# Side-chain substitutions in a minibinder against a SUKH-4 immunity protein

The target was a SUKH-4 immunity protein from a Rhodococcus toxin-antitoxin system. Its binding site combined beta strands bearing small and hydrophobic side chains with loops rich in aspartate.

Target sequence: MGFSLIFVRVHGDEQRDADRDAVAAFLETRGLRAAGSAGRGSLLVDADGQALSFDGHWTDLHLDPLDQEEPLSGGIDHASLSDEETTFIYELCVAAGFLIANLQGNPTYLVPGANHAPEDVPDQEDIDWVNSAAELRQALAGNFDDFRAWRDRVVAQYADGRADRE

Starting binder, 65 residues: SRKRRRRQLRFLFVIAIHLRKQYRFYRALGGSLSDRALAREYLDEFYYYRDIIRDEFGVKVPFKA

Predicted starting complex, target first:
């Protein structure tokens, strides 16, 4: 299992839509698009159809297609938390109006740029408020170090078994 | 509170729907070993959250992977 973050905008107990004009501008400026279709998942890709890489690490960063009717969400499920990746995530979530749900917990919720009121977050006692990419990375740093240590042990222990099943 | 539990349940459904969508995306790509491995991971993770929703909240997820 990878290091997973979900991007979603919420208000009370409901999901709210992203700022679609801001998302469209964010993607256009960077030459990116969502490769996928409404309800069937997606992957952010560049003009050549290639998935993003940050600091040499491939990413499965994704955002729902802008033509779907449902409120947009996005995520990354194999985050490396490099400086480039964290900066991209922070800027995307600020542009879209997303908070970040950390599936590993501690913290469970990260609110960038004060874009949600405390009463709108599902658990007000489990929030980190971040106002930069560096703060986002720092808020996740201990959690990610524990994940990496676990992943490295698992990969080393079972690497031959996985290769045999290829 | 009851309001907090309702928000937690809704958020677990957001997670489950997210994982199902990404499972279906990589399943449909299907061509490489890495695509199939990603689809398997998303499927397993979807079942994990389905089981949390059932076990912690007593709710059956009304859709398949």
């Amino acid at each position: 299992m990878g290091f997973s973050l979900i991007f979603v905008r919420v208000h009370g107990d409901e999901q709210r839509d992203a700022d679609r004009d801001a998302v469209a501008a964010f993607l256009e400026t960077r030459g990116l698009r969502a490769a996928g279709s409404a309800g069937r998942g997606s992957l952010l890709v560049d003009a050549d159809g290639q998935a993003l890489s940050f600091d040499g690490h491939w990413t499965d960063l994704h955002l729902d297609p802008l033509d779907q009717e449902e409120p947009l969400s996005g995520g990354i499920d194999h985050a490396s938390l490099s400086d480039e990746e964290t900066t991209f995530i922070y800027e995307l979530c600020v542009a879209a109006g997303f908070l970040i749900a950390n599936l590993q917990g501690n913290p469970t919720y990260l609110v960038p740029g004060a874009n949600h009121a405390p009463e709108d977050v599902p658990d007000q006692e489990d929030i980190d408020w971040v106002n930069s990419a560096a703060e986002l990375r720092q808020a996740l740093a201990g959690n990610f170090d524990d994940f990496r240590a676990w992943r490295d042990r698992v990969v080393a222990q079972y690497a031959d078994g996985r290769a045999d099943r290829e | 509170s009851r309001k907090r539990r309702r928000r937690q349940l809704r958020f677990l459904f957001v997670i489950a729907i997210h994982l199902r969508k990404q499972y279906r995306f990589y399943r449909a790509l299907g061509g490489s070993l890495s695509d199939r491995a990603l689809a398997r991971e998303y499927l397993d993770e979807f079942y994990y959250y389905r089981d949390i929703i059932r076990d912690e909240f007593g709710v059956k997820v009304p859709f398949k992977a």

The binder's first helix ran from the target's acidic D13 and D123, past hydrophobic I6 and L103, to the strand around S42. Its second helix met target W58, D60, D77 and H78. Every structure and binding outcome described here was computed rather than measured. Each variant was built from and compared with the incumbent, the best design up to that point.

## I to T at position 15, K to F at position 21

This first-helix pair was predicted to bind far more weakly. Binder I15 had rested against target I6 and L103, while K21 formed a salt bridge with target D64. The variant could not be placed reliably, so lost hydrophobic packing, lost charge or both may have been responsible.

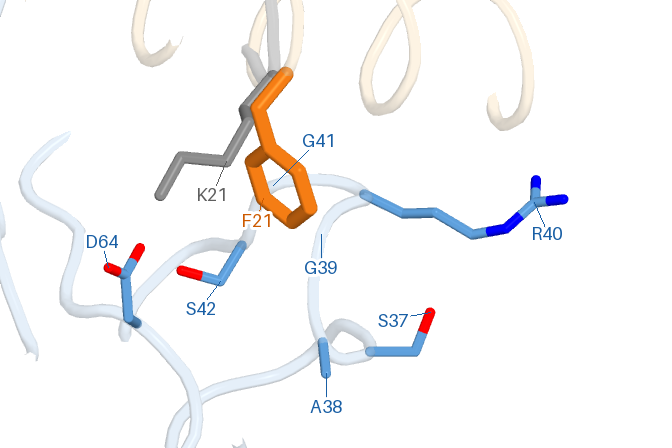
K to F at position 21 near target G39 and D64, overlaid on the incumbent's pose, with the old side chain gray, the new orange and target residues blue. The close-ups each come from a single predicted structure, whose polar contacts are dashed; the text goes by what most predictions agree on, which may be fewer bonds.

## F to E at position 11

The modelled interface deteriorated sharply with this substitution, leaving no trustworthy pose. Binder F11 had lain against target A101 and Y109. Burying a carboxylate means stripping away its water, a cost this largely nonpolar patch probably could not repay.

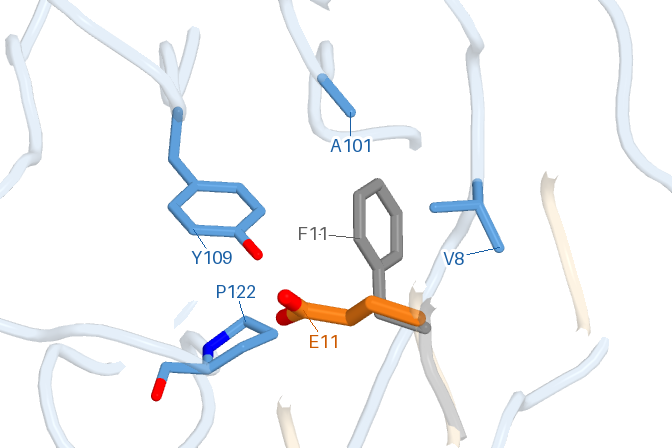
F to E at position 11, overlaid on the incumbent's pose, beside target V8, A101, Y109 and P122.

## R to K at position 10

Predicted binding was essentially unchanged, and the starting design remained the incumbent. On the first helix, R10 had hydrogen-bonded to the backbone of target D13. Lysine formed a salt bridge with that residue instead, apparently an even trade.

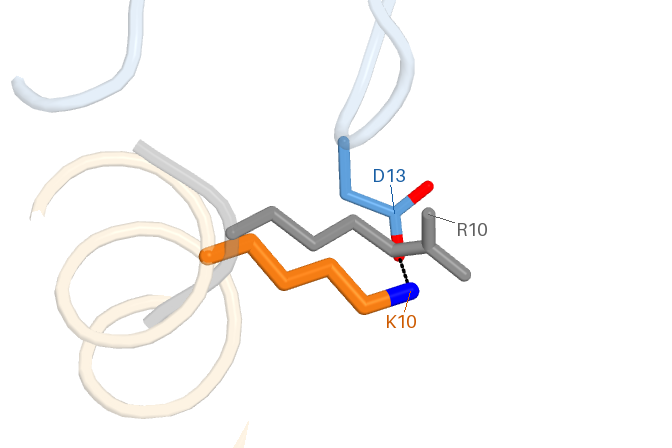
R to K at position 10 beside target D13.

## L to F at position 19

This variant was predicted to bind far more tightly and became the incumbent. First-helix L19 had made no lasting target contact, whereas phenylalanine reached target L103. The larger ring plausibly filled a hydrophobic gap, outweighing the loss of a hydrogen bond between binder Y42 and target D77.

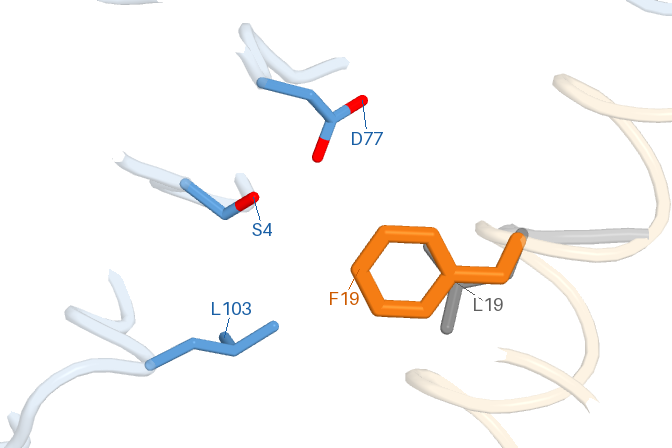
L to F at position 19 near target S4, D77 and L103.

## K to R at position 3, Y to L at position 49

Together these substitutions made the modelled interface deteriorate greatly. K3, on the first helix, had only grazed target D13, and Y49, on the second, had brushed target L103. Neither replacement kept a stable contact, but such small changes did not explain so large a decline.

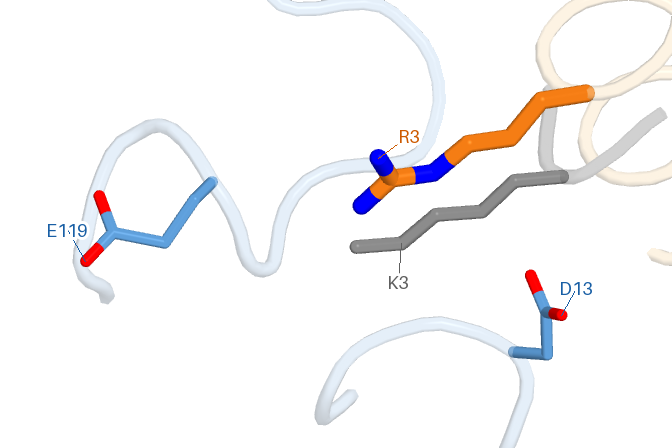
K to R at position 3 near target D13 and E119.

## F to W at position 11, F to L at position 25

The modelled interface held level, and the incumbent stayed. Binder F11 had touched target V8, A101, Y109 and P122; tryptophan kept A101 but shifted toward I6 and L103. Further along the helix, leucine preserved F25's contacts with target S42 and L43 but lost G41. Either both hydrophobic replacements were tolerated or their effects cancelled.

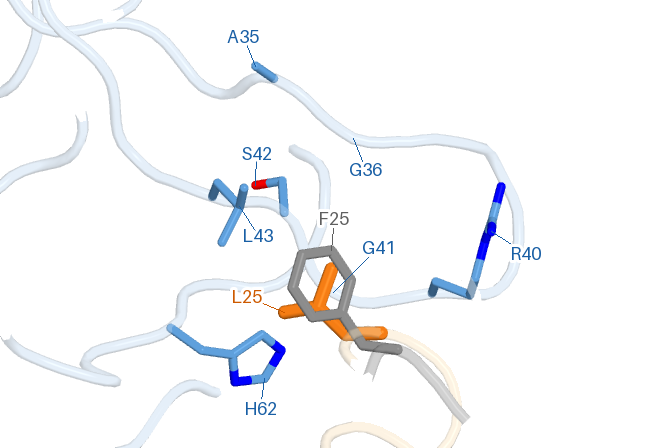
F to L at position 25 beside target G41, S42 and L43.

## R to Y at position 4, K to Q at position 21

This pair was predicted to bind more weakly. Tyrosine leaned on target D123 where first-helix R4 had formed a salt bridge, and glutamine merely skimmed target D64, the former partner of K21. Removing two charge pairs was a likely cause, although their shares could not be separated.

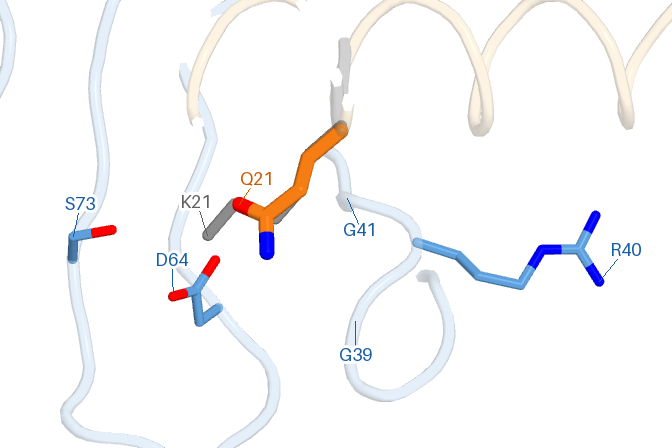
K to Q at position 21 near target G39, R40, G41 and D64.

## F to S at position 19, Y to R at position 49

A large deterioration of the modelled interface followed. Serine lost F19's packing against target L103, and binder H18 lost its hydrogen bond to target D77. Position 49 stayed on the fringe of L103. The missing ring was a plausible cause, but replacing Y49 may also have mattered.

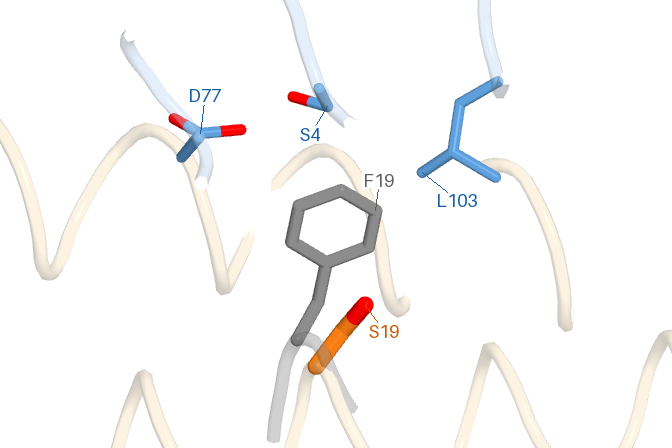
F to S at position 19 near target S4, D77 and L103.

## R to N at position 4, F to W at position 11

With these substitutions, the binder was expected to bind more weakly. Asparagine gave up the salt bridge to target D123, while tryptophan met target I6 and A101 but left V8, Y109 and P122. Binder R6 also lost its bridge to target D13. Since W11 had appeared in a neutral variant, suspicion fell more on position 4.

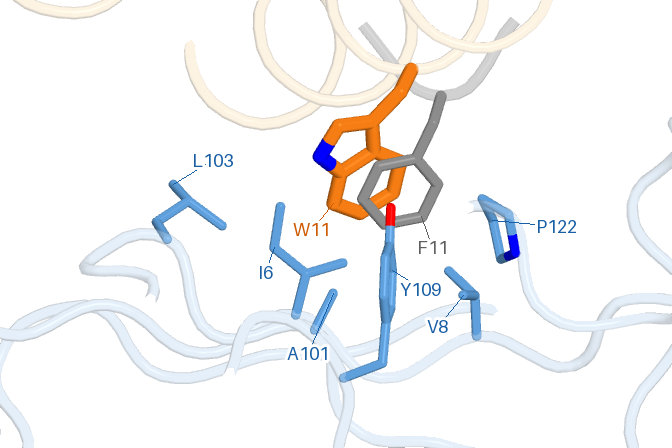
F to W at position 11 among target I6, V8, A101, Y109 and P122.

## R to E at position 10, F to W at position 19

The modelled interface deteriorated. Glutamate lost R10's hydrogen bond to the backbone of target D13 and set a negative charge beside that aspartate. Tryptophan kept target L103 and added S4 and D77. Repulsion or excess bulk could have been the cause; touching more residues did not guarantee a gain.

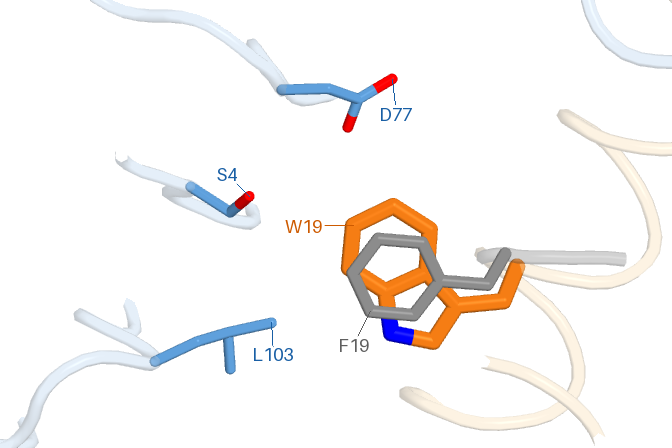
F to W at position 19 beside target S4, D77 and L103.

## R to E at position 4

This charge reversal was predicted to bind more weakly. The salt bridge to target D123 disappeared, and glutamate found no steady partner. As a lone substitution, it supported what the tyrosine and asparagine variants had suggested: positive charge suited this position.

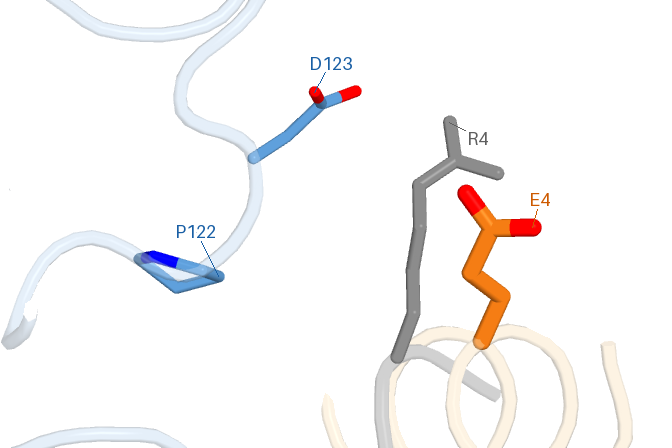
R to E at position 4 near target P122 and D123.

## F to M at position 19

Methionine here made the modelled interface deteriorate. It only brushed target M1, S4, D77 and L103, whereas phenylalanine had settled against L103. Taken with the leucine result, this suggested that hydrophobicity alone was insufficient and that the ring's shape mattered.

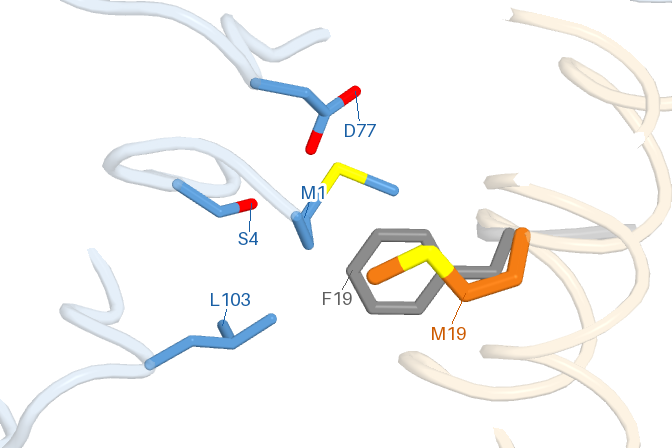
F to M at position 19 near target M1, S4, D77 and L103.

## I to T at position 15, K to F at position 21, alongside F19

Repeated on the newer incumbent, this pair was again predicted to bind far more weakly, and no dependable pose emerged. Binder F19 apparently could not compensate for disturbing both I15's packing against target I6 and L103 and K21's bridge to target D64.

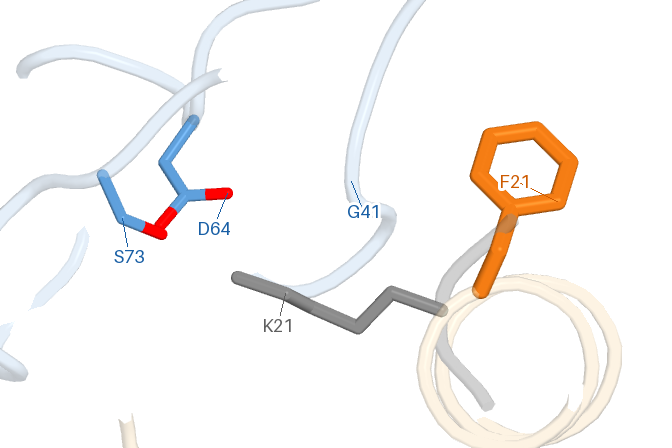
K to F at position 21 near target G41, D64 and S73.

## F to S at position 11, H to Y at position 18

The modelled interface deteriorated severely, and the binder's placement became uncertain. First-helix H18 had touched target I6 and hydrogen-bonded to D77. Tyrosine may have crowded that spot, while serine offered little to the nonpolar patch that F11 had covered.

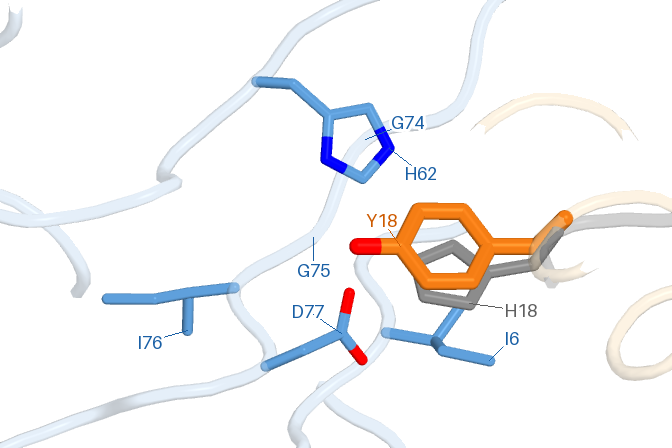
H to Y at position 18, overlaid on the incumbent's pose, near target I6, H62 and D77.

## F to M at position 11, F to Y at position 57

The modelled interface improved, and this variant became the incumbent. Methionine retained target V8, Y109 and P122 while releasing A101, and binder R7 gained a hydrogen bond to the backbone of target G12. Position 57, on the second helix, had no lasting target contact before or after. Flexible methionine may have fitted better, but an indirect contribution from tyrosine remained possible.

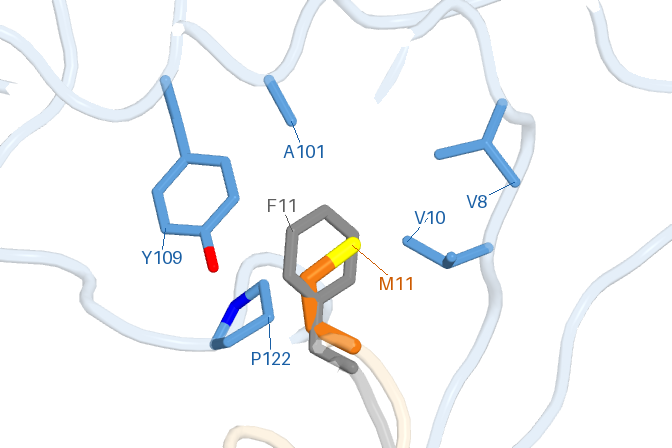
F to M at position 11 among target V8, A101, Y109 and P122.

## R to H at position 7, M to S at position 11

This variant was predicted to bind far more weakly. First-helix R7 had hydrogen-bonded to the backbones of target G12 and E119 and formed a salt bridge with D13; histidine instead hydrogen-bonded to D13 and Y109. Serine scarcely reached target Y109 and lost V8 and P122. Either shortened side chain could have contributed.

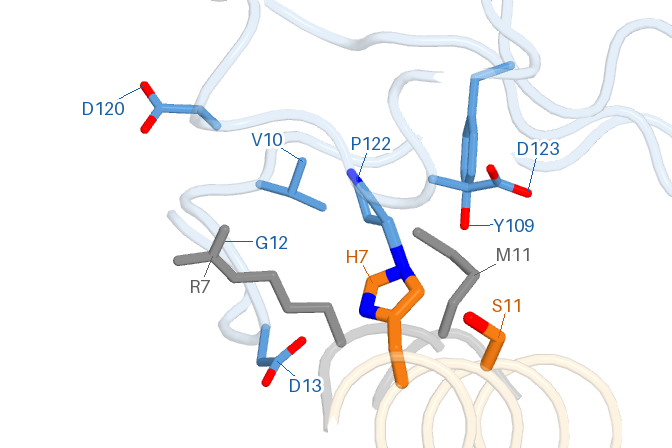
R to H at position 7 and M to S at position 11 near target G12, D13, Y109 and P122.

## The resulting design and the target's preferences

The best design carried L to F at position 19, F to M at position 11 and F to Y at position 57. It was predicted to bind far more tightly than the start.

Final sequence: SRKRRRRQLRMLFVIAIHFRKQYRFYRALGGSLSDRALAREYLDEFYYYRDIIRDEYGVKVPFKA

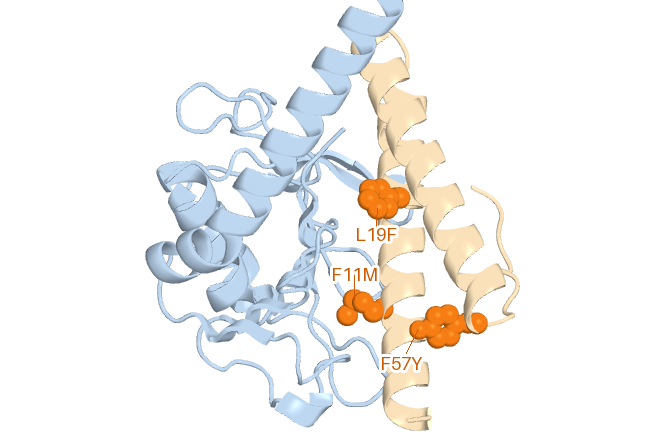
The final complex, with the target pale blue, the binder pale orange and side chains differing from the start as orange spheres.

The predictions favored a hydrophobic center on the binder's first helix. The clearest preference was phenylalanine at position 19, against target L103. Position 11 suited a sizeable nonpolar side chain facing target V8, Y109 and P122. Keeping binder I15 and H18 also appeared favorable, although they were changed only in paired substitutions.

Around that center, the predictions favored positive charges facing target aspartates: R4 with D123, R7 and a basic residue at position 10 near D13, and K21 with D64. Binder Q22, F25, L38, E41 and Y42 extended the interface, but their preferences were tested little or not at all.

The models argued against charged or small polar residues at the hydrophobic positions, and against removing or reversing the surrounding positive charges. They also gave reason for caution at binder Y49: despite its faint contact, both variants that replaced it were predicted to bind far more weakly.